A lysine sits on one of the target's helices, just a turn away from a methionine, putting a positive charge right beside a greasy patch. The target is an SRPBCC family protein from Nocardia, possibly just one domain of it, and the binder is a 92-residue helical minibinder. Every structure here is predicted, and every effect on binding is a model's assessment of the interface, not a measurement.

Target sequence: MMATTGSVEREGQLAVPRDFAFSYVADYRNIPKWMYGVSSIEPYGDKTYGEGALFDTSFTGGVTAITFRLATIDWQDGQLIALKSVRGPDVSARFEFERHDEDKTLFRVGIGYPMLGGLAGRALRKVNDMLVGQAVRHVETNLRREVEAAFVAERRT

Starting binder: MSKKKKKRKKKLLEKATKVLEKLIKSGEVSKEDGREVVEIVKEYLDDPDIDDEDFDKMEKALKKALKEDPSSFFADLQKLLKELEKKKKKKK

In silico complex, binder last:
Amino acid sequence: MMATTGSVEREGQLAVPRDFAFSYVADYRNIPKWMYGVSSIEPYGDKTYGEGALFDTSFTGGVTAITFRLATIDWQDGQLIALKSVRGPDVSARFEFERHDEDKTLFRVGIGYPMLGGLAGRALRKVNDMLVGQAVRHVETNLRREVEAAFVAERRT
Amino acid sequence: MSKKKKKRKKKLLEKATKVLEKLIKSGEVSKEDGREVVEIVKEYLDDPDIDDEDFDKMEKALKKALKEDPSSFFADLQKLLKELEKKKKKKK
Repeated sequence: MMATTGSVEREGQLAVPRDFAFSYVADYRNIPKWMYGVSSIEPYGDKTYGEGALFDTSFTGGVTAITFRLATIDWQDGQLIALKSVRGPDVSARFEFERHDEDKTLFRVGIGYPMLGGLAGRALRKVNDMLVGQAVRHVETNLRREVEAAFVAERRT
Repeated sequence: MSKKKKKRKKKLLEKATKVLEKLIKSGEVSKEDGREVVEIVKEYLDDPDIDDEDFDKMEKALKKALKEDPSSFFADLQKLLKELEKKKKKKK
């Protein structure tokens, strides 16, 4: 049985305190502002954060719109949010936050995605990995822009 | 392979190399990945199941990448590779 999951990871520095970055990402209402391709995300059920929270998500960054349900499978306050699909395509996301200093955060994002299955050739699998890598770079860049702007705006209040 | 087709392949591979060199220079693609993608383009152009329309699509994709945005090439290449896989499945 071949492994059918690929992964891409990226890290970058955010010019905000760790807890601010974590809270920004933890708030599902911010997700469409920075998560490339996600057009909507809504809680399924009562829980909106923490382990066990479920979200119905629409992704429109590809040729056709895709819907799936994500479950928060790991949550460590200020440090880690991990999600995995429980309905729809087999995807996963992992967000890590490490204090670089008082005003800077090292952010890591990992995206797990279904590789084109065992009949897909080497070439198509490689090109698909390149596409996912491009999307993750957009995610990191967009998050930096959005979270830093939000931090500046909050300090003015 | 005809002399004309061989010359066209060479020109398209030169364009592909330029696209990937731009992506490598900008830090978007590693040198190793860039070489692998160019080899993937070569293997595509050498495949007996592609036709003149497929050559035209590859040329259009490479021209777009050079003129507008080199990173657009991966989505176009993915589409071409998917189409080729469909052709091969129909033969089997």

The lysine is the target's Lys126 and the methionine is Met130. The binder's second helix meets them with Asp33 and Glu36, while its fourth helix lies along the target's Leu124, Val127 and Leu131. Edits always refer to the binder, and each trial builds on the current lead, initially the starting design.

## Trial 1: Helices 2 and 4

With D33G+E36V+L77F+E85D, predicted binding is far weaker. The variant has no reliable pose, so only the old contacts offer clues. Asp33 and Glu36 both form salt bridges with the target's Lys126, and Glu36 also pairs with its Arg122. Glycine and valine can do neither. The edits also enlarge Leu77, which rests on the target's Val127, and shorten Glu85, so the blame cannot be assigned.

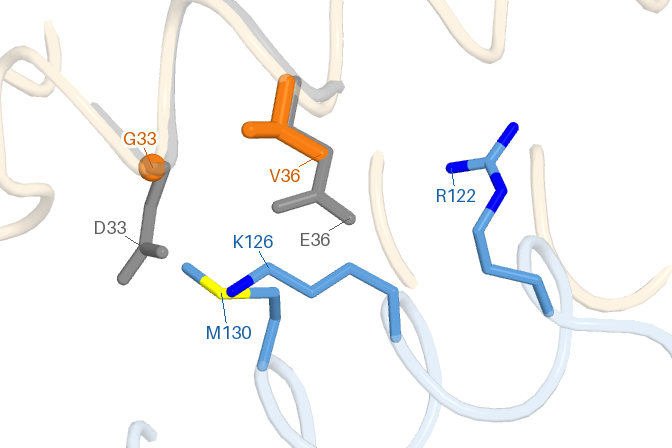
E36V and D33G laid onto the earlier pose near the target's Arg122, Lys126 and Met130, with old side chains gray, new ones orange and target residues blue. Here and below, any dashes link polar atoms that lie close in one sampled model; the text goes by what most predictions agree on, which may be fewer bonds.

## Trial 2: Positions 33, 36, 77 and 82

D33H+E36M+L77Y+K82G also ranks far lower, again without a trustworthy pose. The same acids disappear, another ring faces the target's Val127, and glycine replaces a lysine that touches its Leu124. Lost charge pairing, crowding and a less stable helix are all plausible causes.

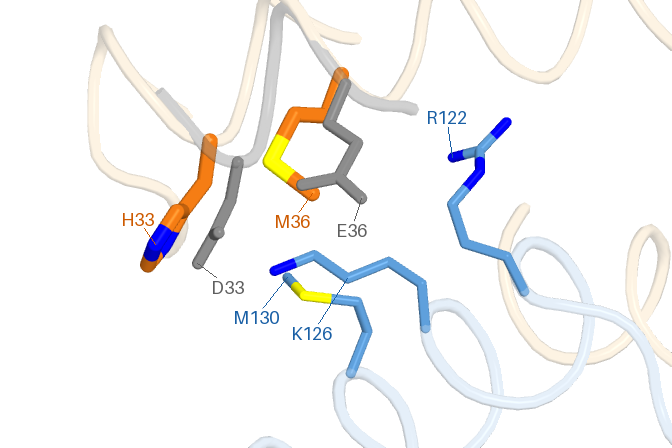
E36M and D33H laid onto the earlier pose beside the target's Arg122, Lys126 and Met130.

## Trial 3: Edits across three helices

K42E+K64Y+S71N+Q78S raises predicted affinity and becomes the current lead. Where Lys64 had no lasting contact, Tyr64 lies against the target's Gly62 and Val63, plausibly giving the binder a hold on that loop. Asn71 hydrogen bonds to the target's Gln134, as the Ser71 backbone did, and also nestles against it. Ser78 keeps the hydrogen bond to the target's Asn128 but gives up glutamine's contacts with Leu124 and Leu131. Position 42 stays out of the interface.

Elsewhere, the binder's Glu28 gains a salt bridge to the target's Arg137 and a hydrogen bond to His138. No one edit can be credited.

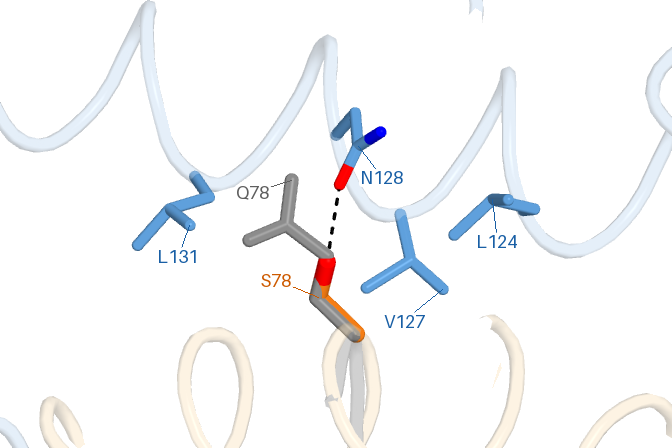
Q78S, with the old binder laid onto the new pose, near the target's Leu124, Val127, Asn128 and Leu131.

## Trial 4: Three acids and a lysine

Computed binding goes down sharply with E28R+D76T+E85D+K89E, and no dependable pose emerges. In the current lead, Asp76 hydrogen bonds to the backbone of the target's Val63 and Thr64, and to the Thr64 side chain. Threonine is probably a poor substitute for that carboxylate. Arg28 would also put a positive charge beside the target's Arg137, while Asp85 may fall short of the Gly121 backbone that Glu85 reaches.

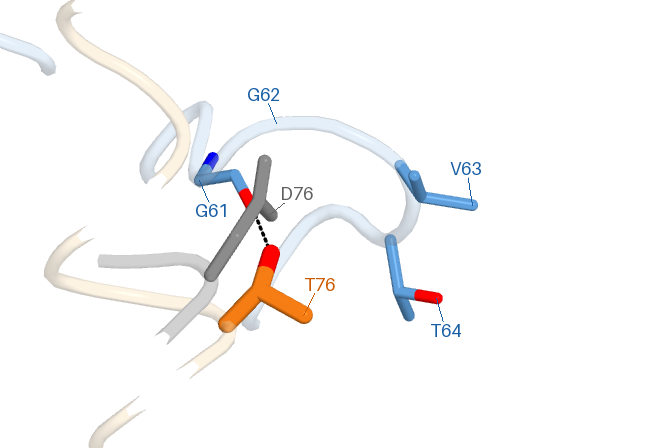
D76T beside the target's Gly61, Gly62, Val63 and Thr64.

## Trial 5: Positions 61, 74, 76 and 81

For A61G+F74W+D76R+L81Y, predicted affinity is much lower. The model cannot place this variant with any certainty. Phe74 already sits against the target's Met130, Leu131 and Gln134, and Leu81 against its Ala123, Leu124 and Val127, so larger rings may not fit. Arginine also removes the hydrogen bond acceptor that Asp76 offers the target's loop.

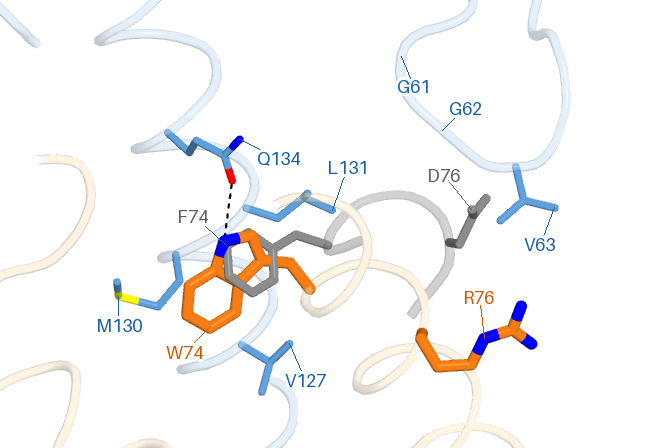
F74W and D76R with the target's loop from Gly61 to Val63 and its Val127, Met130, Leu131 and Gln134.

## Trial 6: Two lysines on helix 4

K79F+K82M ranks higher, and both edits carry forward. Lys79 touches the target's Thr64, whereas Phe79 reaches Ile66 as well. Lys82 only grazes the target's Leu124, but Met82 settles against both Leu124 and Ile66. Swapping charged tips for nonpolar groups likely suits this hydrophobic patch between strand and helix. The binder's Asp76 also gains a hydrogen bond to the target's Gly62 backbone.

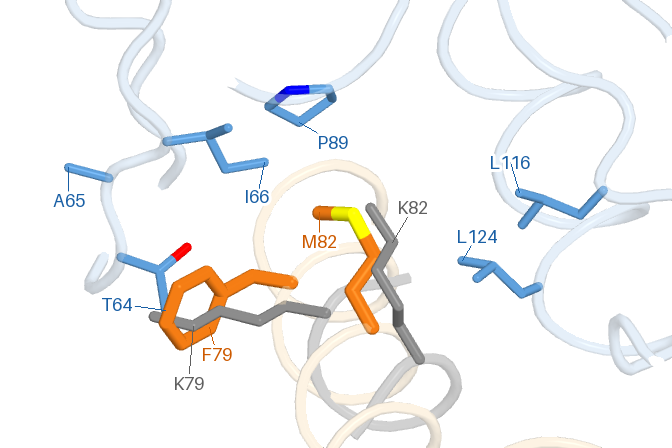
K79F and K82M among the target's Thr64, Ala65, Ile66, Pro89, Leu116 and Leu124.

## Trial 7: The end of helix 4

Predicted affinity decreases with E85L+K90A. Glu85 only brushes the target's Gly121 and Leu124 in the current lead, while Leu85 makes firmer contact with Ala120 and Leu124. However, the binder's Met82 loses the target's Ile66, which may offset the gain. Position 90 has no lasting contact either way. An added hydrophobic contact does not guarantee a better prediction.

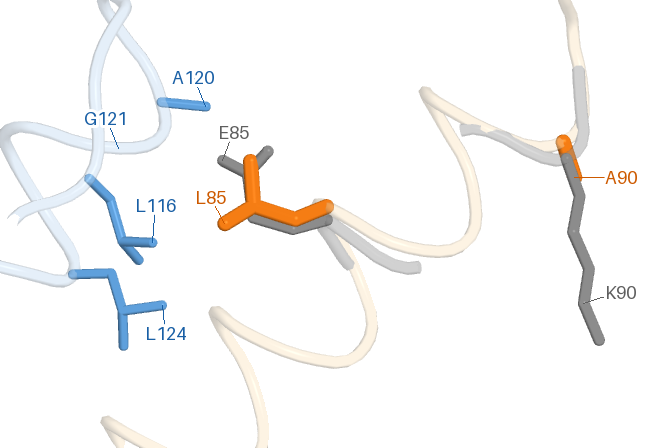
E85L and K90A, shown with the target's Leu116, Ala120, Gly121 and Leu124.

## Trial 8: Positions 36 and 77

E36Y+L77G makes predicted binding much weaker. Tyr36 still lies along the target's Lys126 but cannot form the salt bridge. Gly77 has almost no contact with the target's Val127, which leucine covered. Glycine probably leaves a hollow in the middle of the interface and loosens the helix, though the two edits are not separated here.

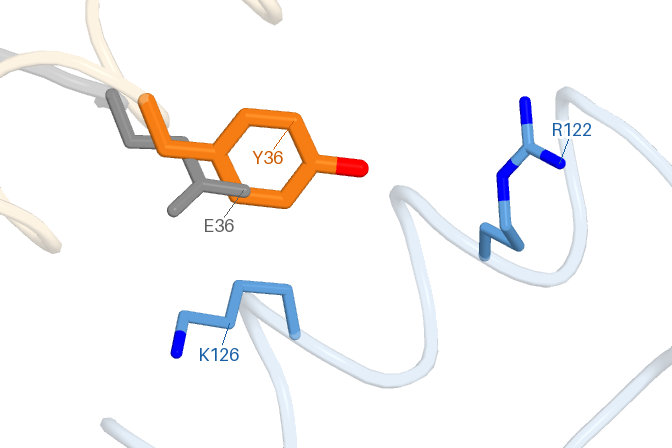
E36Y next to the target's Arg122 and Lys126.

## Trial 9: Positions 33 and 57

Under D33Y+K57N, computed binding goes down. Tyr33 keeps contact with the target's Met130 but trades the Lys126 salt bridge for a hydrogen bond to that residue's backbone. The binder's Val37 and Ile40 also lose the target's Met130 and Val127, respectively. Position 57 just skims the target's Val63 before and after, so position 33 is the likelier cause.

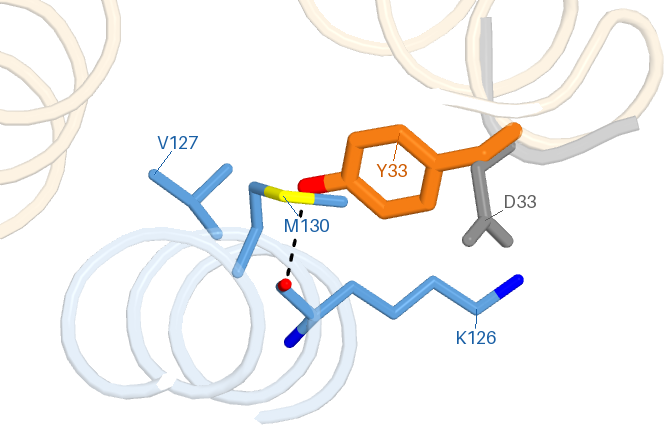
D33Y beside the target's Lys126, Val127 and Met130.

## Trial 10: Positions 36 and 78

E36S+S78R leaves predicted affinity about the same, and the current lead stays. Ser36 still touches the target's Lys126, without a salt bridge. Arg78 preserves the hydrogen bond to the target's Asn128 and adds contact with Leu131. Either the changes cancel or neither matters much. The Glu36 salt bridge is therefore not indispensable, which points toward L77G as the bigger problem in trial 8.

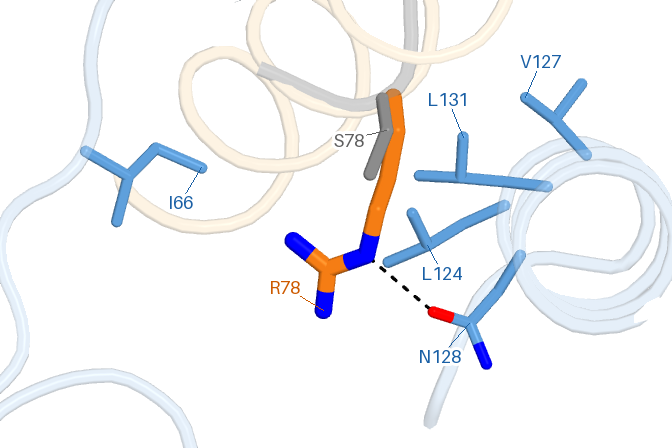
S78R among the target's Ile66, Leu124, Val127, Asn128 and Leu131.

## Trial 11: Positions 76 and 79

The D76A+F79Y variant ranks far lower. Asp76 sits against the target's loop from Gly61 to Thr64, hydrogen bonding along its backbone and to the Thr64 side chain. Ala76 retains none of this. Tyr79 keeps the target's Thr64 but loses Ile66, perhaps because its hydroxyl suits that spot poorly. Both may contribute, but the lost hydrogen bond network looks like the larger cost.

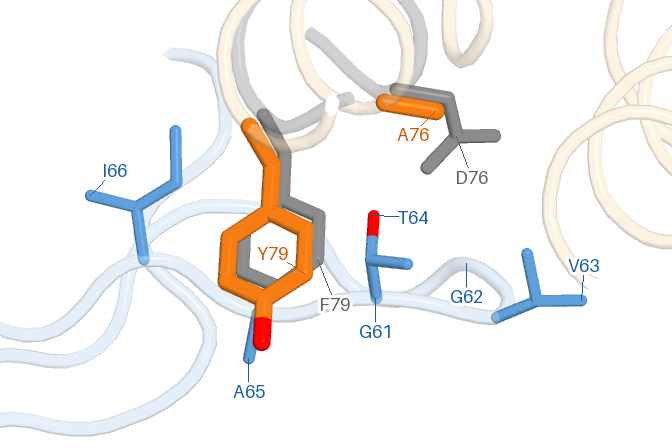
D76A and F79Y along the target's segment from Gly61 to Ile66.

## Trial 12: Positions 28, 33, 57 and 72

With E28Q+D33T+K57E+S72F, predicted affinity decreases steeply. Glu28 hydrogen bonds to the target's Gln134 and His138 and pairs with Arg137, yet the similarly sized Gln28 only grazes Arg137. That suggests the charge matters. Thr33 keeps the target's Met130 but loses the Lys126 salt bridge, and position 57 loses its faint contact. Phe72 gains contact with the target's Gly61 and Gly62, which is not enough to compensate.

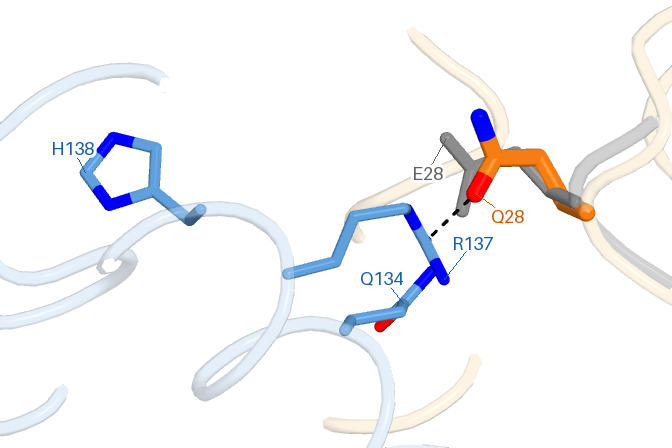
E28Q near the target's Gln134, Arg137 and His138.

## Trial 13: An amide and three aromatics

E28N+D76Y+S78W+M82Y gives far weaker predicted binding. The pose shifts, with Trp78 and Tyr82 reaching the target's Pro89, Pro114 and Leu116, and Trp78 still hydrogen bonding to Asn128. Tyr76 touches the target's Thr64 and Ile66 but has none of the aspartate's hydrogen bonds. Asn28 manages a hydrogen bond to the target's Arg137, with no salt bridge. The new nonpolar contacts apparently cannot replace the polar anchors.

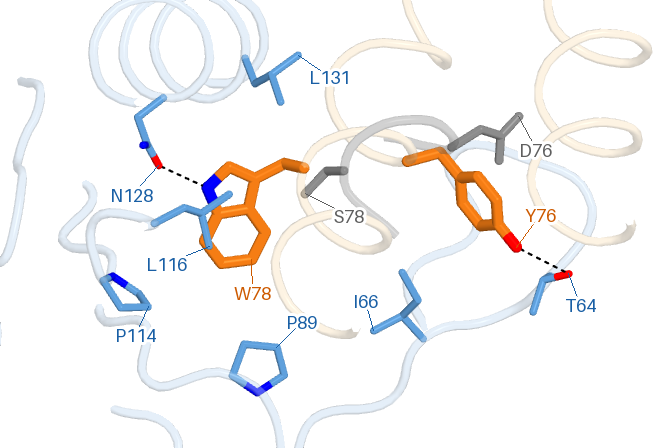
D76Y and S78W with the target's Thr64, Ile66, Pro89, Pro114, Leu116, Asn128 and Leu131.

## Trial 14: One face of helix 4

Computed binding goes down a long way for F74H+S78F+L81V+E85Q. His74 adds a hydrogen bond to the target's Gln134 but places a polar ring against Met130 and Leu131. Phe78 touches the target's Leu124 and Asn128 but cannot form serine's hydrogen bond. The shorter Val81 loses the target's Leu124 and Val127, contacting Ala120 and Ala123 instead, while Gln85 meets Leu116 and Ala120. A poorer fit along the target's helix is the likely explanation.

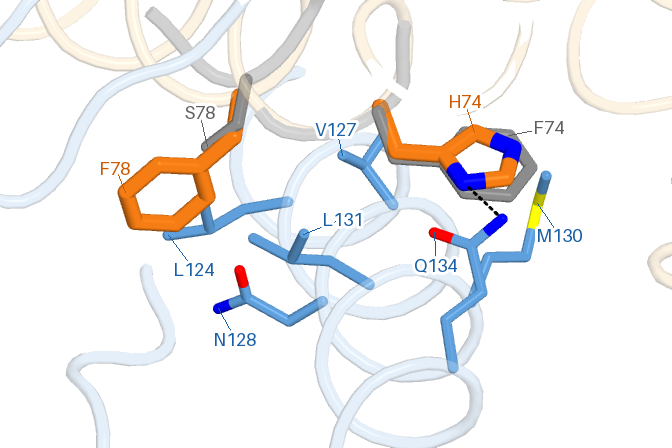
F74H and S78F facing the target's Leu124, Val127, Asn128, Met130, Leu131 and Gln134.

## Trial 15: Helices 3 and 4

K60A+P70V+F74L+L81M increases predicted affinity and takes over as the current lead. Leu74 keeps the target's Met130 and Leu131, and Met81 keeps its Ala123, Leu124 and Val127. Ala60 rests on the target's Val63, which lysine only brushed, and position 70 remains out of contact. The binder's Phe79 now also reaches the target's Phe59 and Ala65, and Leu80 meets its Thr64. Together, the edits may let helix 4 sit more snugly.

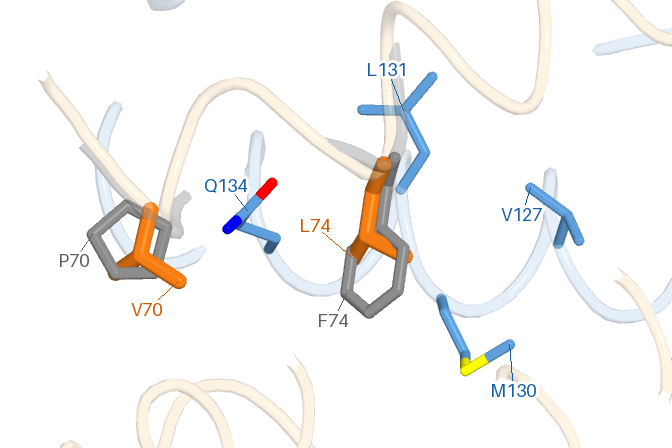
F74L and P70V, shown with the target's Val127, Met130, Leu131 and Gln134.

## Trial 16: Positions 23 and 79

Predicted binding is much weaker with L23Y+F79M. Met79 touches the same target residues as Phe79, so its contacts do not explain the drop. Tyr23 loses leucine's slight contact with the target's Gln134, and the binder's Glu28 loses its salt bridge and backbone hydrogen bond to Arg137. The tyrosine may disturb the loop carrying Glu28, but that is an inference.

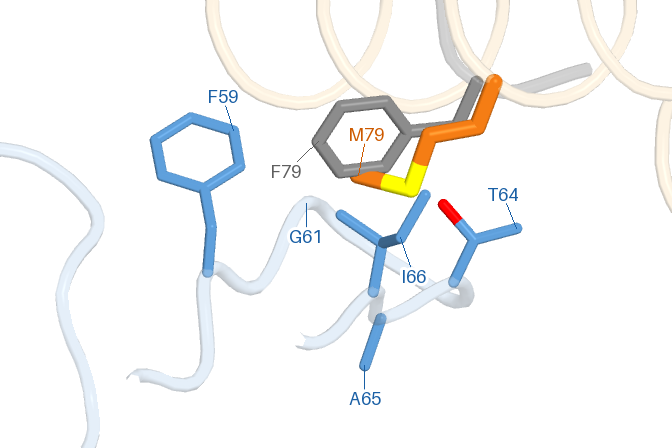
F79M against the target's Phe59, Gly61, Thr64, Ala65 and Ile66.

## The resulting design

The best design comes from trial 15 and carries K42E+K60A+K64Y+P70V+S71N+F74L+Q78S+K79F+L81M+K82M. It ranks far higher than the start, with a confidently predicted interface.

Final binder: MSKKKKKRKKKLLEKATKVLEKLIKSGEVSKEDGREVVEIVEEYLDDPDIDDEDFDKMEAALKYALKEDVNSFLADLSFLMMELEKKKKKKK

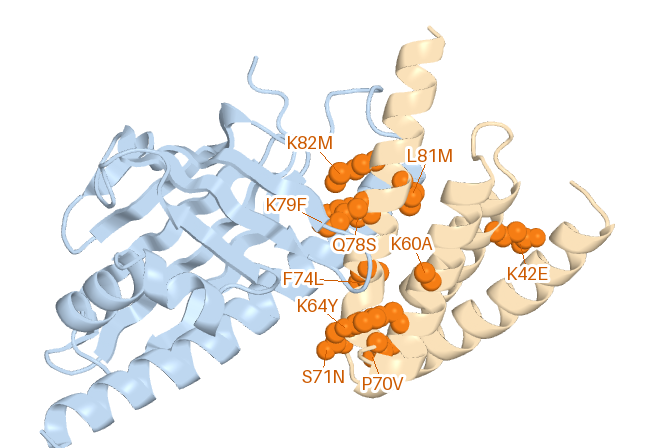
The whole final complex, with the target pale blue, the binder pale orange and side chains that differ from the start as orange spheres.

## What this target wants

The predictions favor acidic anchors around a nonpolar center. Asp76 grips the target's loop from Gly61 to Thr64, Glu28 engages its Gln134, Arg137 and His138, and Asp33 pairs with its Lys126. Every variant replacing one of these ranks lower, although always alongside other edits. Glu36 appears more negotiable.

Against the target's helix, the favored side chains are nonpolar and moderate in size: Leu74 on Met130 and Leu131, Leu77 on Val127, and Met81 on Ala123, Leu124 and Val127. Phe79 covers the target's Phe59 and Thr64 through Ile66, Met82 meets its Leu124, and Ala60 and Tyr64 flank its Val63. At binder position 78, serine or arginine can hydrogen bond to the target's Asn128, and Glu85 reaches the target's Gly121 backbone.

The predictions argue against glycine or aromatic rings at binder position 77, tryptophan or histidine at 74, and valine or tyrosine at 81, all tested only in combination. Above all, they disfavor giving up an acidic anchor for extra hydrophobic contact.